The target is a bacterial PIN domain-containing protein, from a family best known for cutting RNA. The site takes in its N-terminal strand, the strands toward its C-terminus, and the helices and loops around them.

Target sequence: MFFSAASLWEISIKAARHPDTFKVDPRRMRRNLLNNGWLELPVTSEHGVATFDLPQIHKDPFDRILVAQAMVEGFALLTADAVLATYGSPVVEV

The starting design is a 65-residue minibinder that meets the site with two helices and an intervening stretch of loop and short strand.

Starting sequence: DKELKKEIERLKKEIRRLLNEFEKLTGKKTLSKVPYPEEGVSYEEIISYLKERVKKIEKLVKEYQ

The predicted pose of the binder on its target:
């Protein structure tokens, strides 16, 4: 089971912008994920280029890169976001 | 506080167990957006979110059994 480097980047942005209300340490989160059986999926240029072909259903770049990564790698992308799930396979609403 | 944190960790472990089972049953690897929301919400809200995720992944796993 994988998590994306892009998701930690998003968290780092949020933590920097909202230091008083968003108190997540992305370094500790990454360490905890790796120690608990998660594998890190790097963002590659192939993943970046693949976002070009995505329909404009979802605008958030951090969600769009996840869809692209799942398509390129042949992974199932599990999400609670019903809008993101409208992409269909490989996106699975959970 | 400590009891709420323990429940959060229990639910995260259950999600990991269910995701591993899903991968086994489907032969597919999974990608998740940062799997546990911790931003700007109470411990009770996090627990409610995680319980719902456990329920939905459990249902998904049952569909492949």

All structures and effects described here are computed predictions rather than measurements, and real binding may differ. Each variant is made from, and compared with, the best binder so far, called the template.

Q: What does L31I/Y49S do to the binder's affinity for the target?

A: It sharply lowers predicted affinity. On the binder's strand, Leu31 sits in a largely hydrophobic pocket. Isoleucine keeps the backbone hydrogen bonds but loses target Phe3, Ser4 and Leu41, perhaps because it branches closer to the backbone. Ser49 gives up a faint contact between the second helix and target Ala80, and the first helix loses packing too. Either mutation could be responsible, and both are dropped.

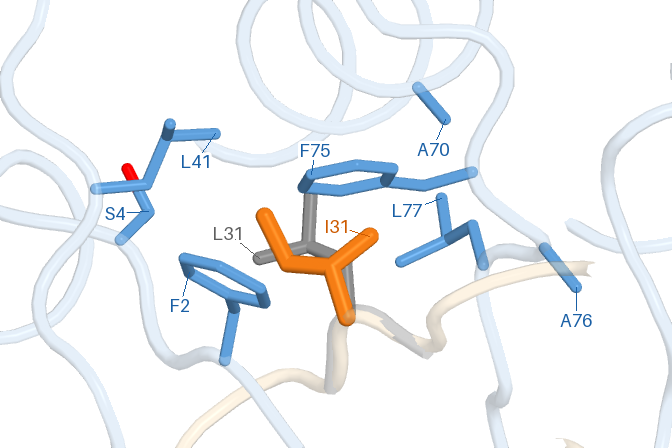
L31I near target Phe2, Ser4, Leu41 and Phe75, with the old side chain in gray, the new one in orange and target residues in blue. In every panel, a dashed line is a polar contact in that particular model; the text follows the consensus of the predictions, so the two can differ.

Q: Say we put S32V/V34Y into the binder. Gain, loss, or no real change?

A: A predicted gain. On the strand, Val32 keeps serine's backbone bond to target Phe2 and its contact with Trp38, and its greasier side chain also reaches Leu78. In the following loop, Tyr34 finds no lasting partner, whereas valine touched target Ser7, Ile11 and Met29. The contacts leave it unclear which mutation helps. This variant becomes the template.

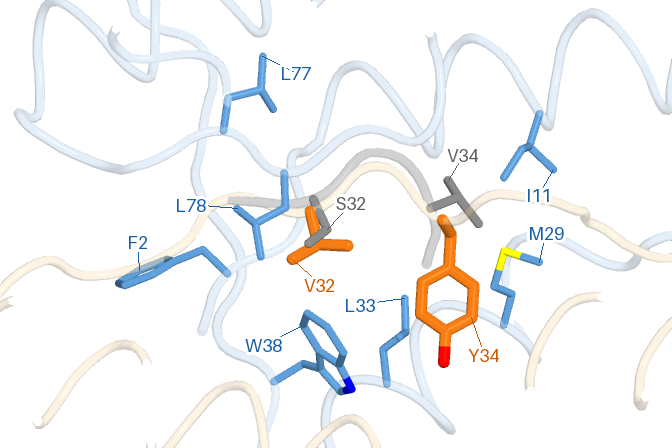
S32V/V34Y with target Phe2, Ile11, Met29, Trp38 and Leu78.

Q: Should R16H/K56H be avoided?

A: Not necessarily; it is predicted to be neutral. In the first helix, His16 stays against target Met1 but trades arginine's packing and hydrogen bond at Asn36 for contact with Gly37. In the second, His56 rests on target Val94 as lysine did. Neither long, charged side chain seems essential, and the template stands.

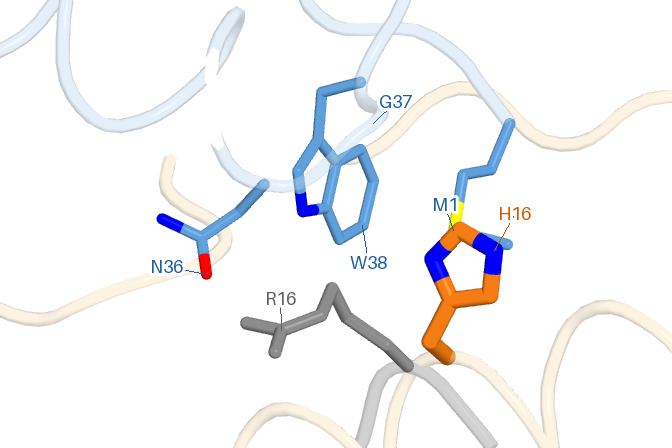
R16H beside target Met1, Asn36, Gly37 and Trp38.

Q: What is the expected binding outcome of F22W/K28Y?

A: Probably much diminished binding. In the first helix, Phe22 only grazes target Ala76 and Leu78, while tryptophan settles against Ala76. Loop position 28 swaps a marginal contact with target Gly74 for one with Ala76. These small shifts do not explain so large a loss. The pair is discarded.

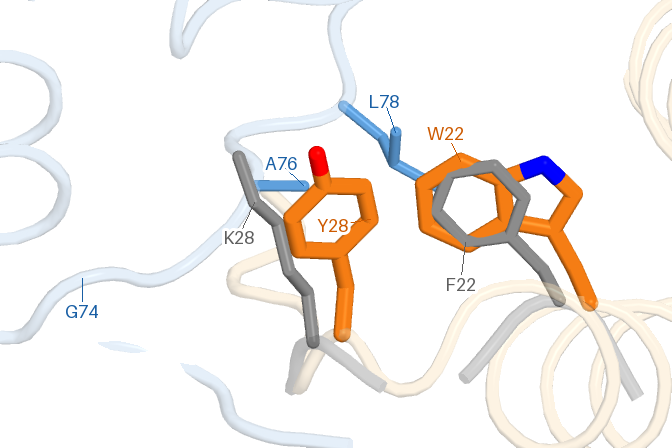
F22W/K28Y near target Gly74, Ala76 and Leu78.

Q: Does E23D/L60V raise, lower, or preserve binding?

A: It lowers modelled binding. Glu23, in the first helix, lies against target Met1 and hydrogen-bonds to its backbone. Aspartate has the same charge but is apparently too short to hold that bond. In the second helix, position 60 shifts from target Val92 to Val94, which binder Ile57 no longer touches. Both mutations may contribute, and neither is kept.

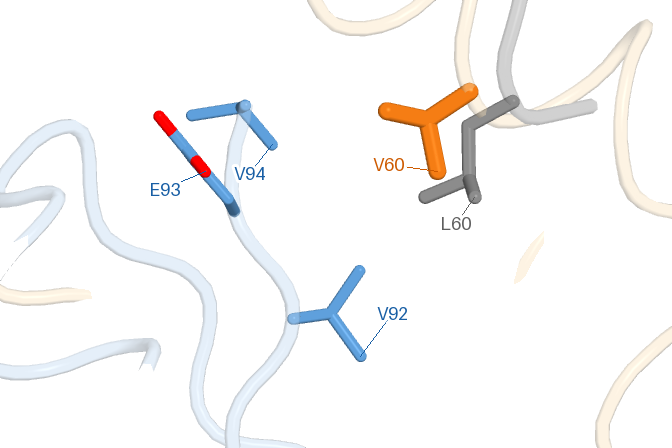
L60V alongside target Val92, Glu93 and Val94.

Q: What's the binding verdict on L19I/E23Y?

A: Unfavorable: weaker predicted binding. Ile19, in the first helix, keeps target Met1 and exchanges Trp38 for Leu78, one hydrophobic partner for another. Tyr23 loses glutamate's hold on target Met1 and gets nothing in return, making it the likelier cause. The template is unchanged.

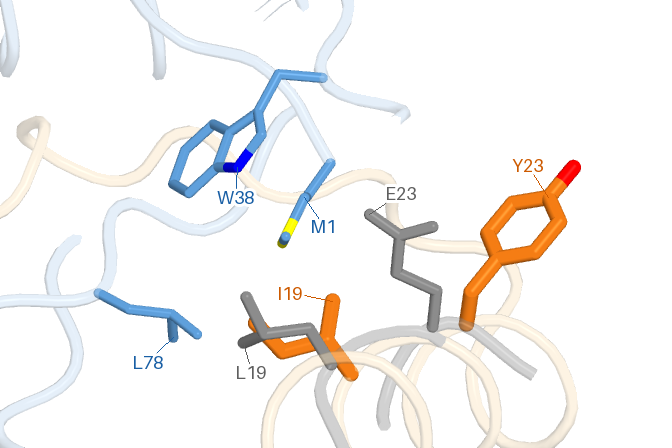
L19I/E23Y with target Met1, Trp38 and Leu78.

Q: What does V32T/E39W do to affinity?

A: Nothing meaningful; computed affinity holds steady. Thr32, shaped like valine but more polar, retains target Phe2 and Trp38 while losing Leu78. In the loop, Trp39 gives up glutamate's salt bridge to target Lys14 and spreads over target Ile11, Phe22, Val24 and Met29. The effects may be small or may cancel, and the pair is not adopted.

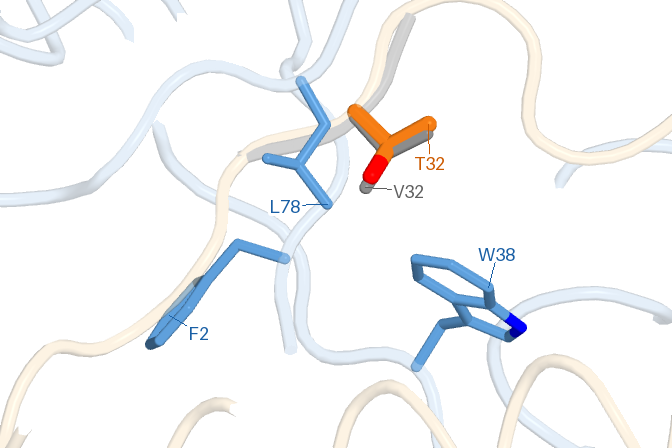
V32T next to target Phe2, Trp38 and Leu78.

Q: Say we introduce Y34V/K56L. Gain, loss, or no real change?

A: A large predicted loss. Restoring Val34 recovers contact with target Ile11 and Met29, which tyrosine lacked, and Leu56 still meets target Val94. The contacts offer no explanation, and the loss of the aromatic ring cannot be separated from the loss of lysine's charge. The template keeps Tyr34 and Lys56.

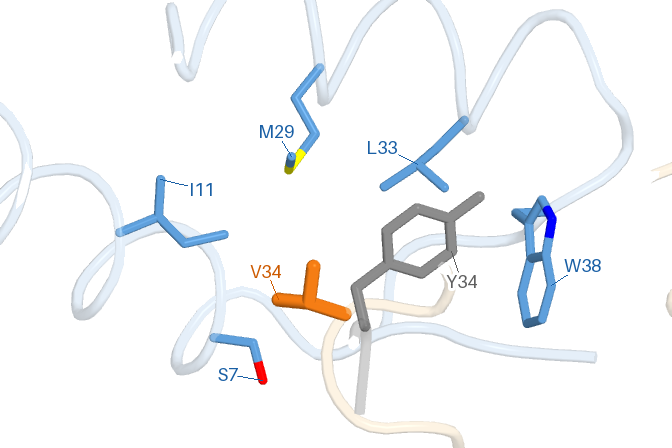
Y34V among target Ser7, Ile11, Met29, Leu33 and Trp38.

Q: Should E23F/P37Y be avoided?

A: Yes, predicted binding drops. Tyr37 reaches from the loop to target Ile11 and Met29, where proline had no stable contact. Phe23, however, cannot make glutamate's hydrogen bond and leaves target Met1 altogether. The new hydrophobic contact may be too little to make up for that, and the variant is set aside.

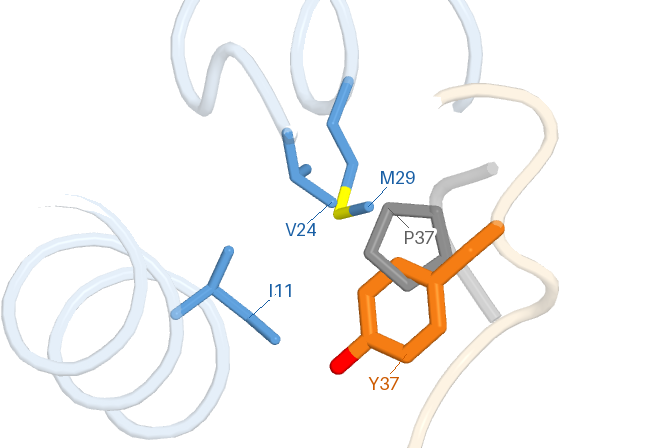
P37Y near target Ile11, Val24 and Met29, with the old binder overlaid on the new pose.

Q: What is the expected binding outcome of L19I/Y36E?

A: Probably improved binding. Ile19 again trades target Trp38 for Leu78, this time with binder Glu23 intact. In the loop, Glu36 leans on target Leu33 where tyrosine had no regular partner, and binder Pro35 gains target Phe3. A better-seated loop may help, though neither mutation is tested alone. Both join S32V/V34Y in the template.

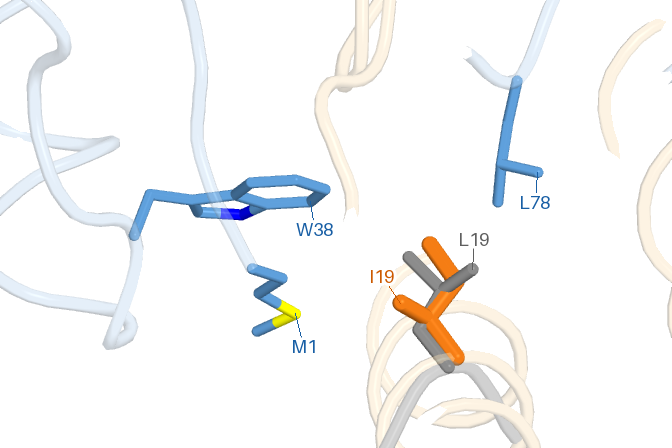
L19I with target Met1, Trp38 and Leu78.

Q: Does E23V/T30F raise, lower, or preserve binding?

A: It greatly lowers predicted binding. The variant cannot be placed reliably on the target, so its contacts are unknown. In the template, Glu23 bonds to target Met1, while Thr30 on the strand pairs with target Phe2 and touches Leu78. Removing that glutamate while crowding the strand with a ring could plausibly unseat the binder. Neither mutation is retained.

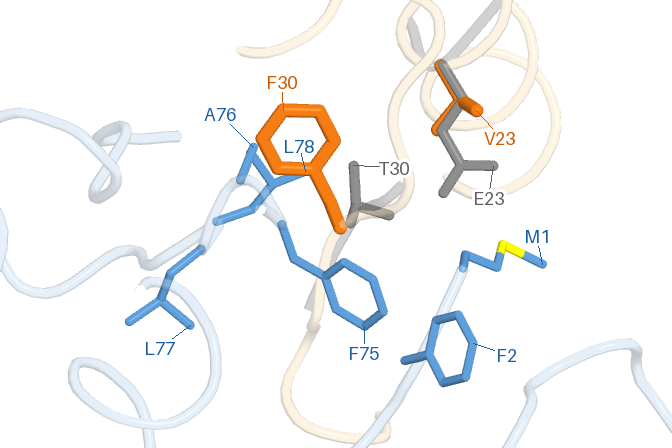
E23V/T30F superimposed on the earlier design's pose, near target Met1, Phe2 and Leu78.

Q: What's the binding verdict on F22M/E23G?

A: Unfavorable: much weaker modelled binding. The binder sits differently, with Met22 against target Trp38 instead of phenylalanine's partner, Ala76. Gly23 has no side chain to offer target Met1, and glycine may also loosen the first helix. The template stays.

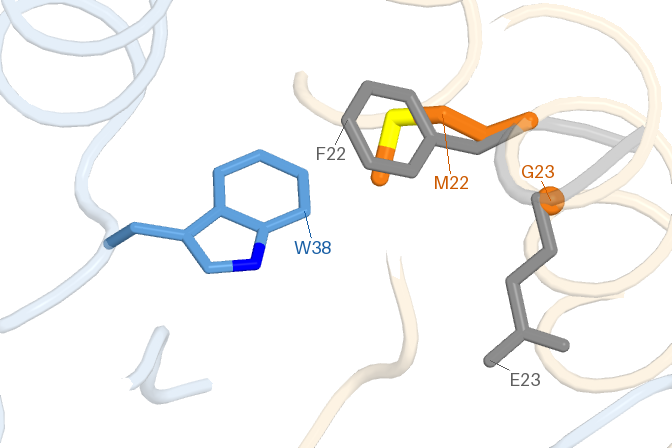
F22M/E23G and target Trp38, with the old binder overlaid on the new pose.

Q: What does L31Q/E39D do to affinity?

A: Very little; predicted affinity is about the same. Gln31 sheds much of leucine's packing but keeps the strand's backbone bonds, and its amide hydrogen-bonds to target Gln69 and the backbones of Leu66 and Ala70. These bonds may compensate, as may a new salt bridge from binder Lys33 to target Asp81. Asp39 loses only a glancing contact with target Phe22. The pair is not carried forward.

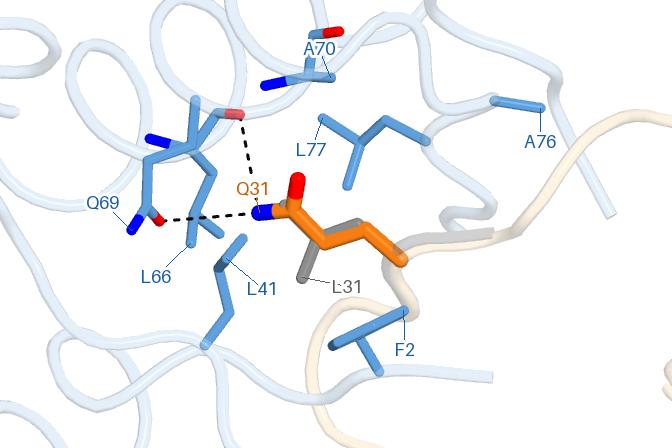
L31Q among target Leu66, Gln69, Ala70, Ala76 and Leu77.

Q: Say we build in F22Y/K28I. Gain, loss, or no real change?

A: No real change is expected. Tyr22 only brushes target Ala76 and Val92, where phenylalanine sat against Ala76. Ile28 replaces an unengaged lysine and adds hydrophobic contact with target Phe75 and Ala76. This looks like an even trade at the edge of the interface, and the template remains.

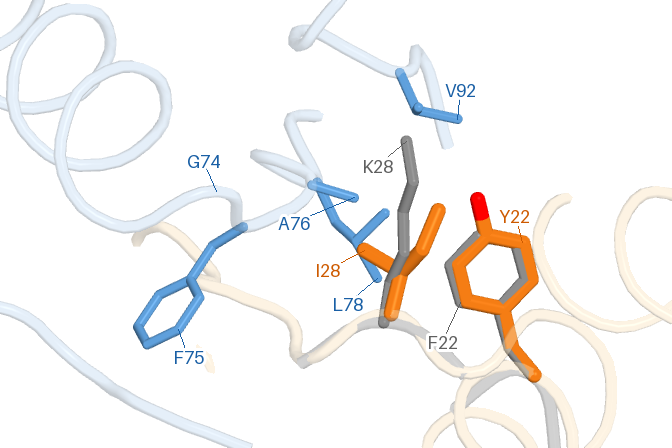
F22Y/K28I beside target Phe75, Ala76 and Val92.

Q: Should K28I/E39G be avoided?

A: Not necessarily; the computed effect is neutral. The pose changes, however, and Ile28 now meets target Ile11 and Met29, a different hydrophobic patch. Gly39 drops glutamate's light touch on target Phe22. A similar outcome can thus hide a different arrangement. Neither mutation is taken up.

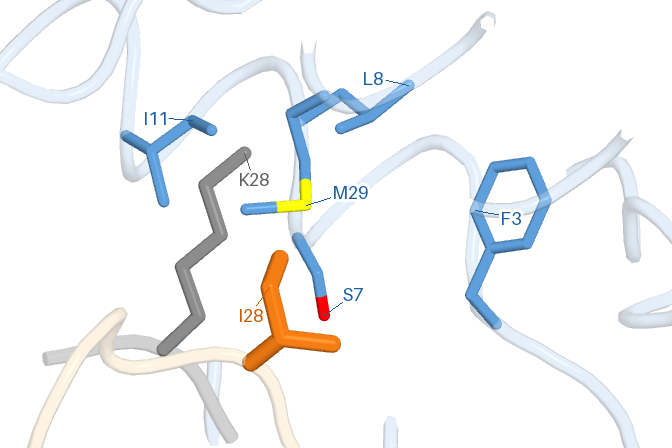
K28I near target Phe3, Ile11 and Met29, with the old binder overlaid on the new pose.

Q: What is the expected binding outcome of E36R/E39K?

A: Probably unchanged binding. Arg36 leaves target Leu33 and skims Val24, while position 39 moves its faint contact from target Phe22 to Thr21. Binder Tyr34 loses the contacts it has in this template with target Glu10 and Ile11, and binder Pro35 loses target Phe3. The loop seems to tolerate even reversed charges. The template holds.

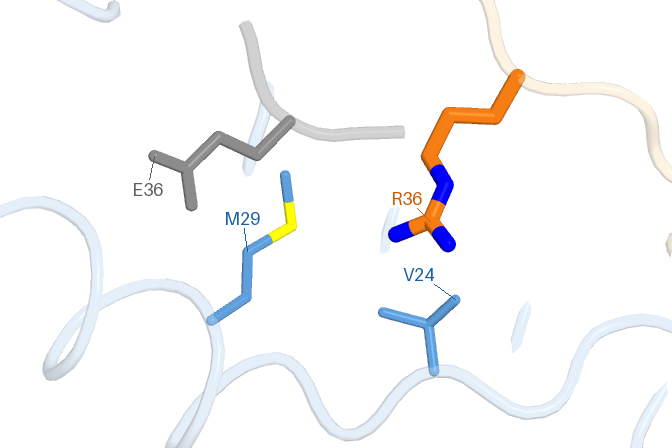
E36R near target Val24 and Met29, with the old binder overlaid on the new pose.

Q: Does R16V/I19D raise, lower, or preserve binding?

A: It lowers predicted binding steeply. Arg16 lies across target Met1, Asn36 and Trp38, whereas the short valine scarcely reaches Asn36. Asp19 loses target Leu78 and bonds to the Met1 backbone, while binder Glu23 loses its hold there. A charge in this hydrophobic spot may be costly and may compete with the glutamate, though Val16 could share the blame. Both are rejected.

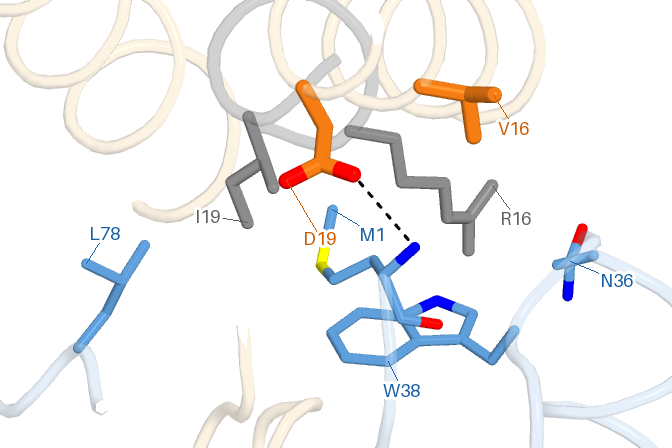
R16V/I19D with target Met1, Asn36, Trp38 and Leu78.

Q: What's the binding verdict on E23L/P35I?

A: Unfavorable: far weaker predicted binding. No trustworthy pose emerges, so any explanation is tentative. Leu23 cannot reproduce glutamate's hydrogen bond to target Met1, and Ile35 removes a rigid proline that nestles against target Phe3, Leu33 and Trp38. The template is retained.

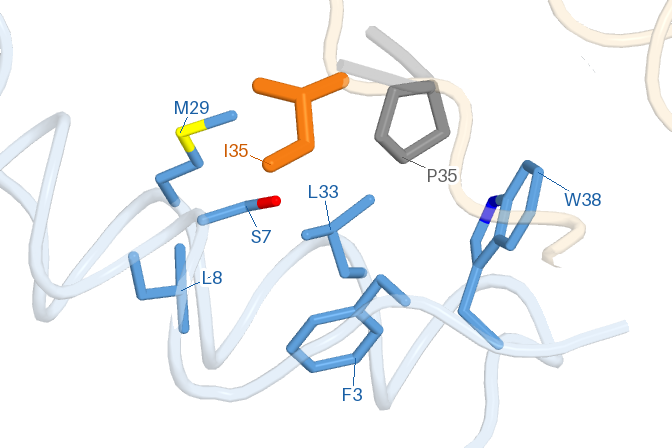
P35I superimposed on the earlier design's pose, near target Phe3, Leu33 and Trp38.

The best design overall carries L19I/S32V/V34Y/Y36E. It is predicted to bind better than the start, and its interface is modelled with confidence.

Final sequence: DKELKKEIERLKKEIRRLINEFEKLTGKKTLVKYPEPEEGVSYEEIISYLKERVKKIEKLVKEYQ

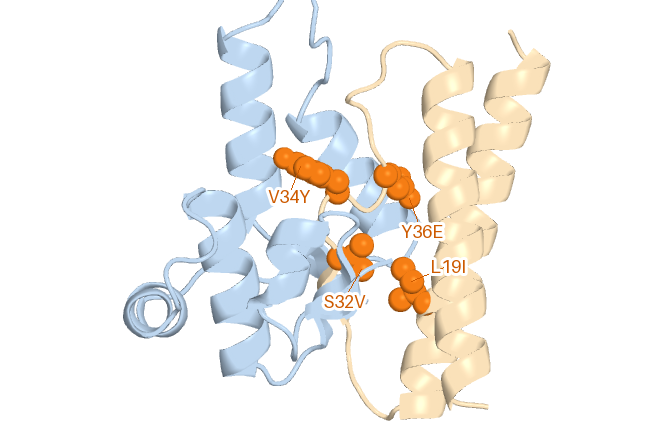
The final complex, with the target in pale blue, the binder in pale orange and side chains that differ from the start as orange spheres.

For this target, the predictions favor a binder whose residues 29 to 33 make backbone hydrogen bonds with target Phe2, Ala76 and Leu78. Binder Leu31 fills the pocket beside them, though glutamine appears workable too. Position 32 suits a small branched side chain, and binder Lys33 pairs with target Asp63. In the loop, the favored design has Pro35 against target Trp38 and tyrosine at 34, although contacts alone do not explain that tyrosine's apparent value.

On the first helix, the predictions favor a hydrophobic residue at 19 and a glutamate at 23 that reaches the backbone of target Met1. Every variant replacing Glu23 fares worse, though each also carries another mutation. The second helix covers target Val92 and Val94 with long or hydrophobic side chains at 53, 56, 57 and 60.

The changes to be wary of, each seen only as part of a pair, are aspartate at 19, tryptophan at 22, phenylalanine at 30, and isoleucine at 31 or 35. Position 39 accepts very different residues, and extra contact with target Ile11 and Met29 is no guarantee of stronger predicted binding.